Researcher: The target is AgaI, a putative deaminase from Escherichia coli: MERGTASGGASLLKEFHPVQTLQQVENYTALSERASEYLLAVIRSKPNAVICLATGATPLLTYHYLVEKIHQQQVDVSQLTFVKLDEWVDLPLTMPGTCETFLQQHIVQPLGLREDQLISFRSEEINETECERVTNLIARKGGLDLCVLGLGKNGHLGLNEPGESLQPACHISQLDARTQQHEMLKTAGRPVTRGITLGLKDILNAREVLLLVTGEGKQDATDRFLTAKVSTAIPASFLWLHSNFICLINT

The starting minibinder is: IVEEMREIIKEFKENEIPQEDMDELLNALLLNPQDADNPEQMLKVLEKMLKIAKRAFKEHEERQQ

The predicted pose of the binder on its target:
Amino acid sequence: MERGTASGGASLLKEFHPVQTLQQVENYTALSERASEYLLAVIRSKPNAVICLATGATPLLTYHYLVEKIHQQQVDVSQLTFVKLDEWVDLPLTMPGTCETFLQQHIVQPLGLREDQLISFRSEEINETECERVTNLIARKGGLDLCVLGLGKNGHLGLNEPGESLQPACHISQLDARTQQHEMLKTAGRPVTRGITLGLKDILNAREVLLLVTGEGKQDATDRFLTAKVSTAIPASFLWLHSNFICLINT
Amino acid sequence: IVEEMREIIKEFKENEIPQEDMDELLNALLLNPQDADNPEQMLKVLEKMLKIAKRAFKEHEERQQ
């Protein structure tokens, strides 16, 4: 494409060179420590950052280390906004196993966040207007500064499931069979077949993306992702199209 | 191909191309079937992205005048 006026903004991850997009880390603890350092650096650089958070086992220790560092260093989080990446549909938000209870327990309550510091999907009696509501709130905050993501066993990001094509925008997703067996859903006590998720369009529009790859049963998806070949069969592979993408991997 | 697609998206962001045009670009990328082992499919998607980008940058330059 032709030239244009270059934006002069400095990346919050500028000290990481493009050749270091993929960073191998020794184990889950080390990966989580480094990920928490990345998040803290974003928060220090932009006190009003808008940060989208995945949930589940992958980022759990990352969030614990982040909370710990924020407390120890007395970081002011009062201007931050967090965004819930996805949520199970047709489960009350207070039910164990929801993304909401995960974020309330591990981020919102430990940091003493106000209700307006979490942009969150509702989960019951919703339709696509819920996506419009959430994405409009994100836009009014100036867009996503950082997305923290995990790689699914089938290669999905959030609840953007593999397929012949992808839904670009936030949408209600029909869950893949493997996703319906998610560990979080085992504590919910009822079957879940649908979710609501920010789309790959939302993720690709973020200023920076941090992908965490760890855990059992992910080797096939990880191997496919690492080929750097873009395919709708591996939604995570589209992150290779993001110019400020960092992947921390323990395999 | 992947590098070219990444550069188009990067250029849209750096030049502050309107979100409406960015949405059209990303729809072309994400709604079309892609098979990593079929370079013809990947090239067709890239060609569509380049056509959108060419139009979007031309319109943007006209607005800057």

How does it sit?

Modeller: Structures and binding changes here are computed predictions, not laboratory measurements. The binder's first helix lies against target Leu241 and its neighbours. Its second helix sets Leu26, Leu29 and Leu30 on a patch that includes target Pro168, Leu200, Lys201 and Phe238, and the following loop reaches target Lys229. Each design is compared with the best so far, the reference.

Researcher: What does mutating binder asparagine 27 to aspartate do?

Modeller: Predicted binding is stronger, and this becomes the reference. Asn27, on the second helix, only grazes target Pro168. Asp27 forms a salt bridge with target Lys201, replacing the one from binder Asp23, perhaps from a better position.

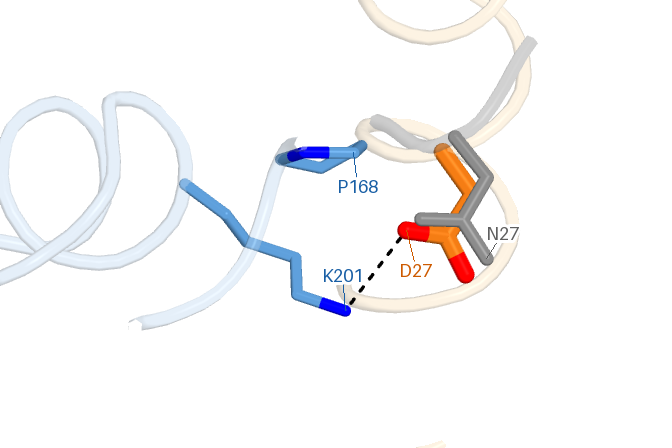
Asparagine 27 (gray) to aspartate (orange), with target Pro168 and Lys201 in blue. Here and below, any dashes link polar atoms that lie close in one sampled model; the text follows the consensus of the predictions, so the two can differ.

Researcher: And glutamate 11 to leucine?

Modeller: It ranks about the same, so Glu11 stays. Neither side chain keeps contact with the target from this first-helix position.

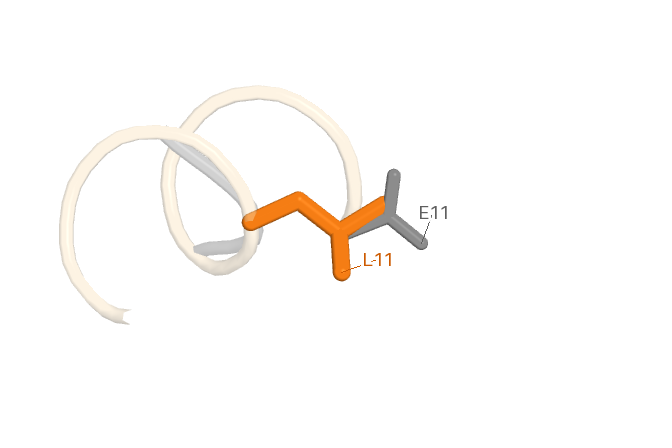
Glutamate 11 to leucine, with no target residue near enough to draw.

Researcher: Glutamate 7 to glutamine?

Modeller: Predicted binding is essentially unchanged, and the reference stands. Charged or neutral, this first-helix residue has no lasting target partner.

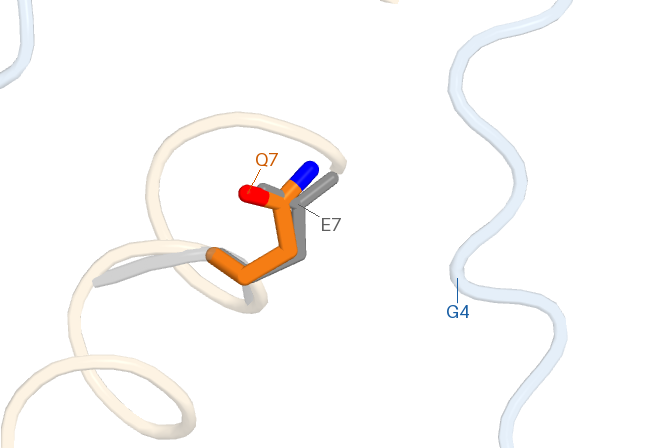
Glutamate 7 to glutamine near target Gly4, with the old binder overlaid on the new pose.

Researcher: What about leucine 30 to phenylalanine?

Modeller: That design ranks worse. Leu30 nestles among target Pro168, Leu200, Lys201, Leu204 and Phe238, and shares a backbone hydrogen bond with target Leu166. Phenylalanine keeps those neighbours but loses the bond, and binder Gln34 loses backbone bonds too. The bulkier ring may push the binder out of position.

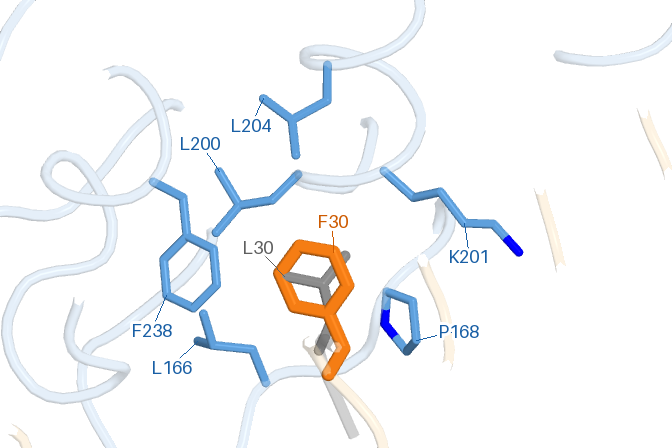
Leucine 30 to phenylalanine, with target Leu166, Pro168, Leu200 and Phe238.

Researcher: Leucine 26 to valine?

Modeller: It is predicted to bind far more weakly. Leu26 rests against target Lys201 and Leu204, while the shorter valine reaches only Lys201. Lost hydrophobic contact is a likely cause, and valine also suits helices less well.

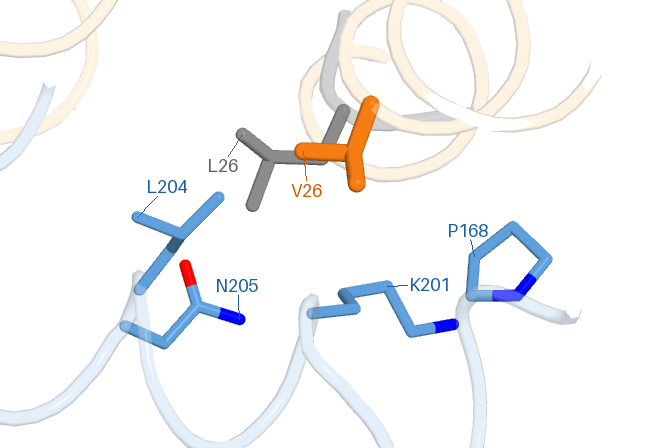
Leucine 26 to valine, with target Pro168, Lys201, Leu204 and Asn205.

Researcher: How does lysine 13 to alanine fare?

Modeller: Predicted binding is weaker. From the first helix, Lys13 hydrogen-bonds to target His242 and the backbones of target Leu204 and Ala206. Alanine has neither the reach nor the side-chain donor for this, which probably explains the drop.

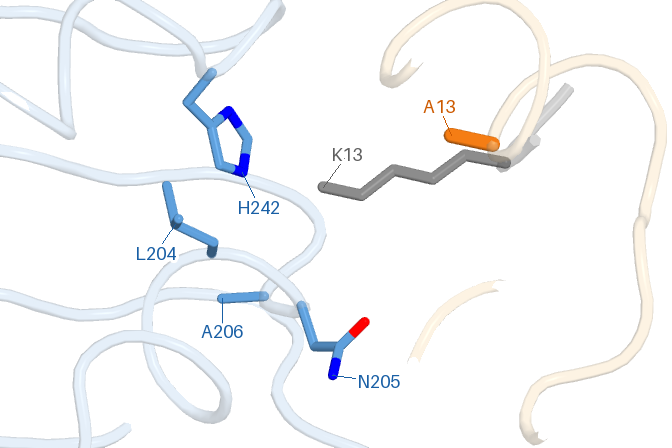
Lysine 13 to alanine, with target Leu204, Asn205, Ala206 and His242.

Researcher: Aspartate 23 to glutamate?

Modeller: This ranks worse. Both acids lie against target Lys201 from the second helix, and the binder's loop even gains bonds, so the contacts don't explain it.

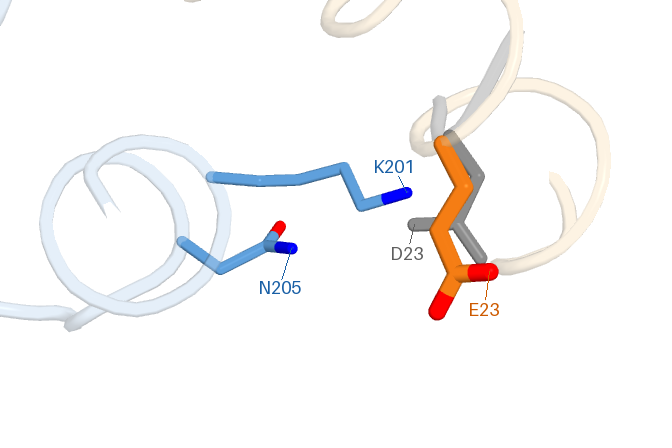
Aspartate 23 to glutamate, with target Lys201 and Asn205.

Researcher: And aspartate 27 to tyrosine?

Modeller: It ranks level with the reference, so Asp27 stays. Tyrosine gives up the salt bridge but leans on target Pro168 and Lys201, while binder Asp23 resumes pairing with that lysine. These changes plausibly cancel.

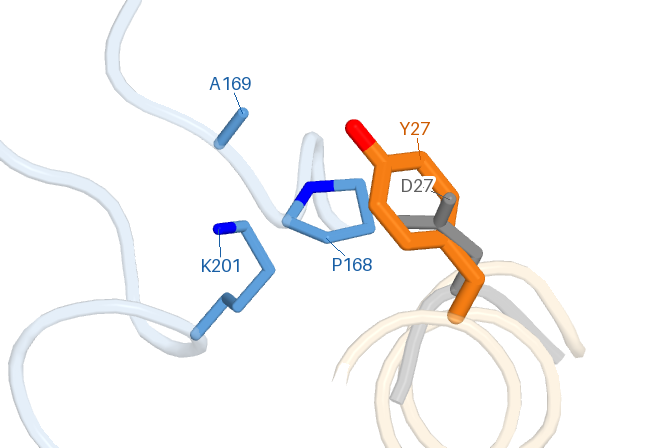
Aspartate 27 to tyrosine, with target Pro168, Ala169 and Lys201.

Researcher: What happens with leucine 30 to histidine?

Modeller: Predicted binding is much weaker. The binder cannot be placed reliably, so its new contacts are unknown. A polar ring probably fits poorly in the largely hydrophobic site that leucine fills.

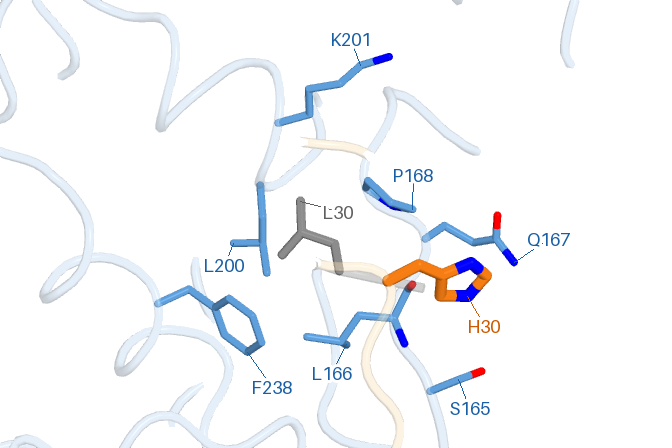
Leucine 30 to histidine, with target Leu166, Pro168, Leu200 and Phe238.

Researcher: Glutamine 34 to threonine?

Modeller: The design ranks about the same and is not kept. Both loop residues touch target Phe238 and bond to target Ser231 and Thr232 through their own backbone, which may be why the swap is tolerated.

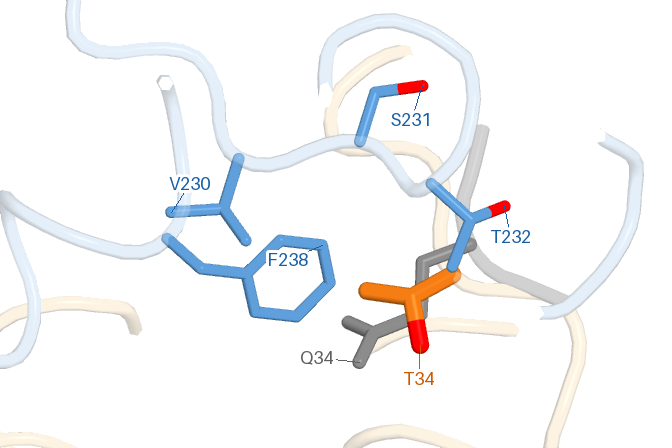
Glutamine 34 to threonine, with target Val230, Ser231, Thr232 and Phe238.

Researcher: Valine 2 to glutamine?

Modeller: It is predicted to bind more tightly, and Gln2 joins Asp27 in the reference. At the start of the first helix, valine simply touches target Val230 and Leu241. Glutamine's longer, polar side chain hydrogen-bonds to the backbones of target Ala228 and Val230, a likely source of the gain. Binder Ala36 and Met42 also pick up contacts with target Val230, although binder Arg6 and Gln34 give up some hydrogen bonding.

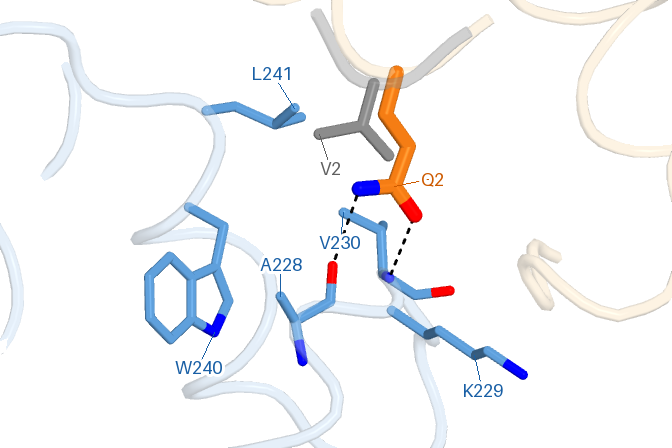
Valine 2 to glutamine, with target Ala228, Lys229, Val230 and Leu241.

Researcher: How about leucine 26 to glutamate?

Modeller: It ranks far worse, with no dependable binding arrangement. Target Lys201 might seem to invite an acid, but leucine also covers target Leu204, and burying a charge there is probably costly.

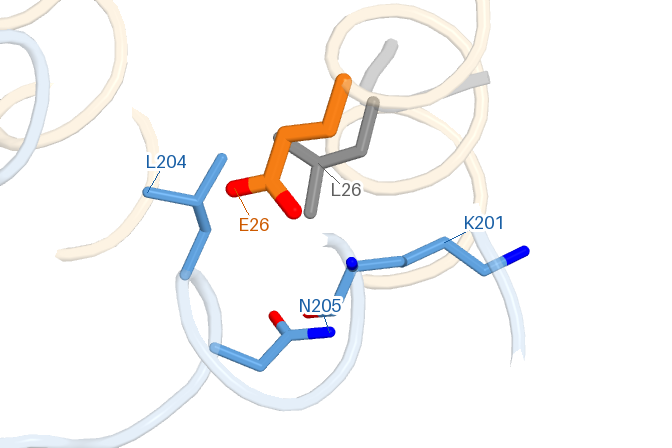
Leucine 26 to glutamate, overlaid on the earlier pose, with target Lys201, Leu204 and Asn205.

Researcher: Leucine 30 to isoleucine?

Modeller: Predicted binding is comparable, and Leu30 stays. Isoleucine retains most of the packing but loses target Leu204 and the backbone bond to target Leu166. Losing that bond alone therefore seems insufficient to explain the phenylalanine result; size and shape may matter more.

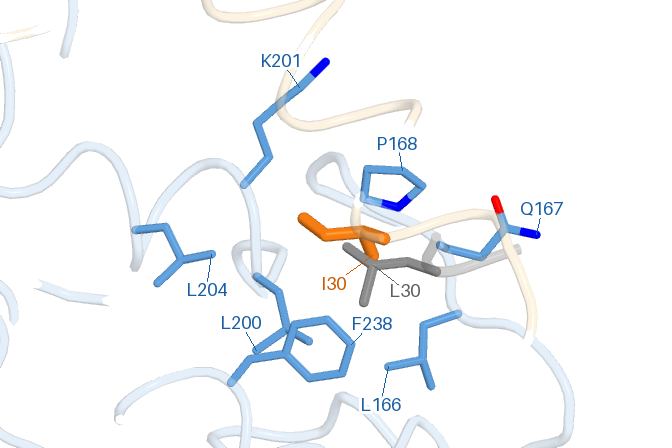
Leucine 30 to isoleucine, with target Leu166, Pro168, Leu204 and Phe238.

Researcher: Leucine 31 to lysine?

Modeller: The ranking hardly moves, and the reference holds. Either residue meets target Pro168 from the second helix, lysine perhaps using its hydrocarbon stem.

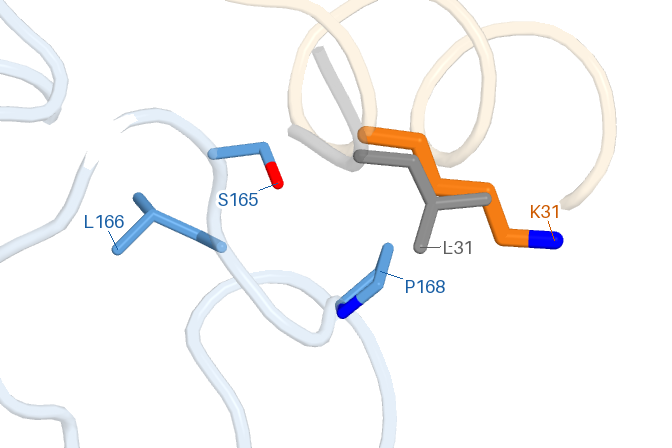
Leucine 31 to lysine, with target Ser165, Leu166 and Pro168.

Researcher: And leucine 26 to aspartate?

Modeller: Predicted binding is far weaker, and the binder's placement is again uncertain. Like glutamate, aspartate presumably cannot replace leucine's nonpolar contact with target Lys201 and Leu204.

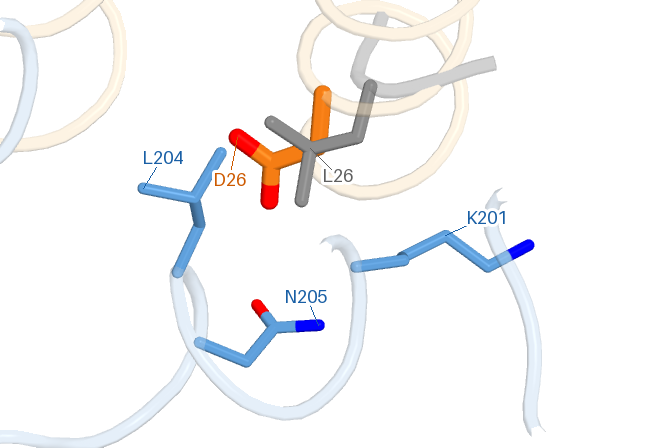
Leucine 26 to aspartate, overlaid on the earlier pose, with target Lys201, Leu204 and Asn205.

Researcher: What about glutamine 34 to valine?

Modeller: This design ranks better and becomes the reference. Valine keeps the backbone bonds to target Thr232 and the contact with target Phe238, and adds packing against target Val230 and Thr232. Similarly shaped threonine brings no gain, suggesting that a nonpolar surface helps, though that comparison uses an earlier reference.

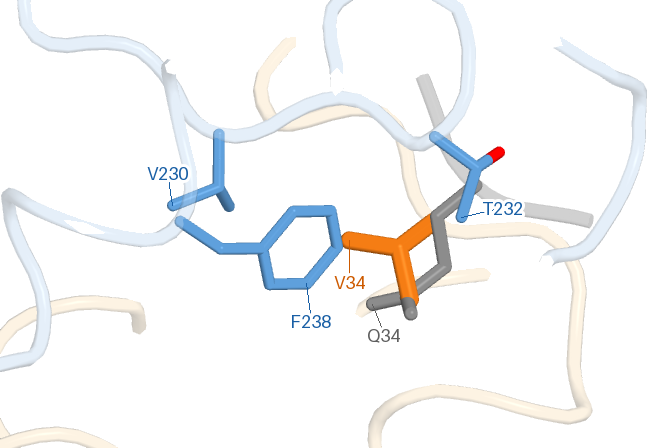
Glutamine 34 to valine, with target Val230, Thr232 and Phe238.

Researcher: What does glutamate 7 to glutamine do in this reference?

Modeller: Predicted binding is again about the same, so Glu7 stays. Neither residue engages the target consistently.

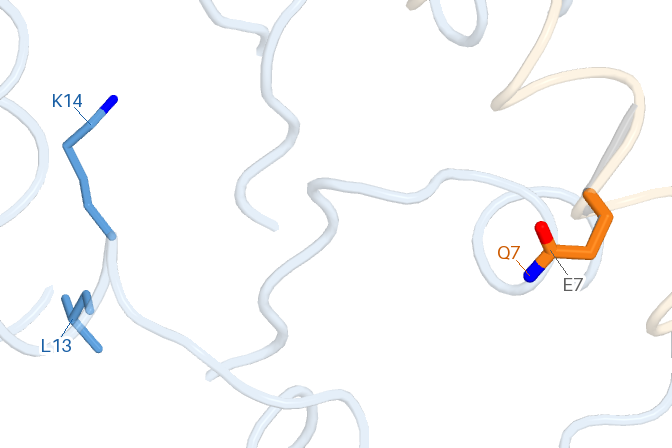
Glutamate 7 to glutamine, with target Leu13 and Lys14.

Researcher: Which design is best overall?

Modeller: The one combining asparagine 27 to aspartate, valine 2 to glutamine and glutamine 34 to valine. It ranks far better than the start, with a confidently predicted interface: IQEEMREIIKEFKENEIPQEDMDELLDALLLNPVDADNPEQMLKVLEKMLKIAKRAFKEHEERQQ

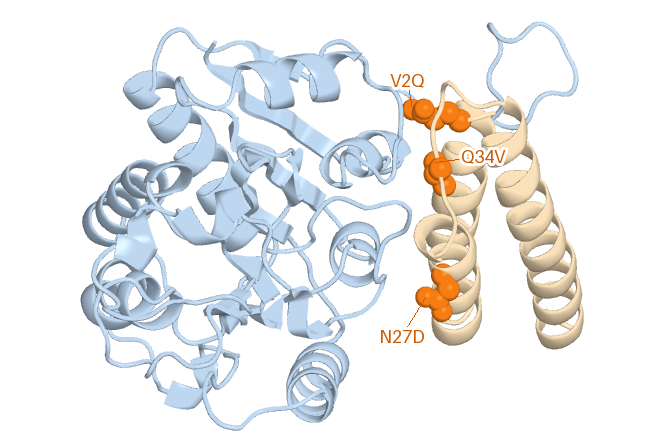
The final complex, with the target pale blue, the binder pale orange and the mutated side chains as orange spheres.

Researcher: So what does this target want from a binder?

Modeller: The predictions favor an aliphatic centre on the binder's second helix: leucine at 26, long enough to reach target Leu204, and leucine or isoleucine at 30, against target Pro168, Leu200 and Phe238. Beside it, Asp27 pairs with target Lys201, though tyrosine does about as well with binder Asp23 supplying the charge.

Around target Val230, they favor glutamine at binder position 2 to bond with the target's backbone, and compact, nonpolar valine at 34. Binder Lys13 is preferable to alanine, although its contacts do not persist in the final model. Binder positions 7, 11 and 31 tolerate the mutations tried.

They disfavor valine or an acid at binder position 26, phenylalanine or histidine at 30, and glutamate at 23.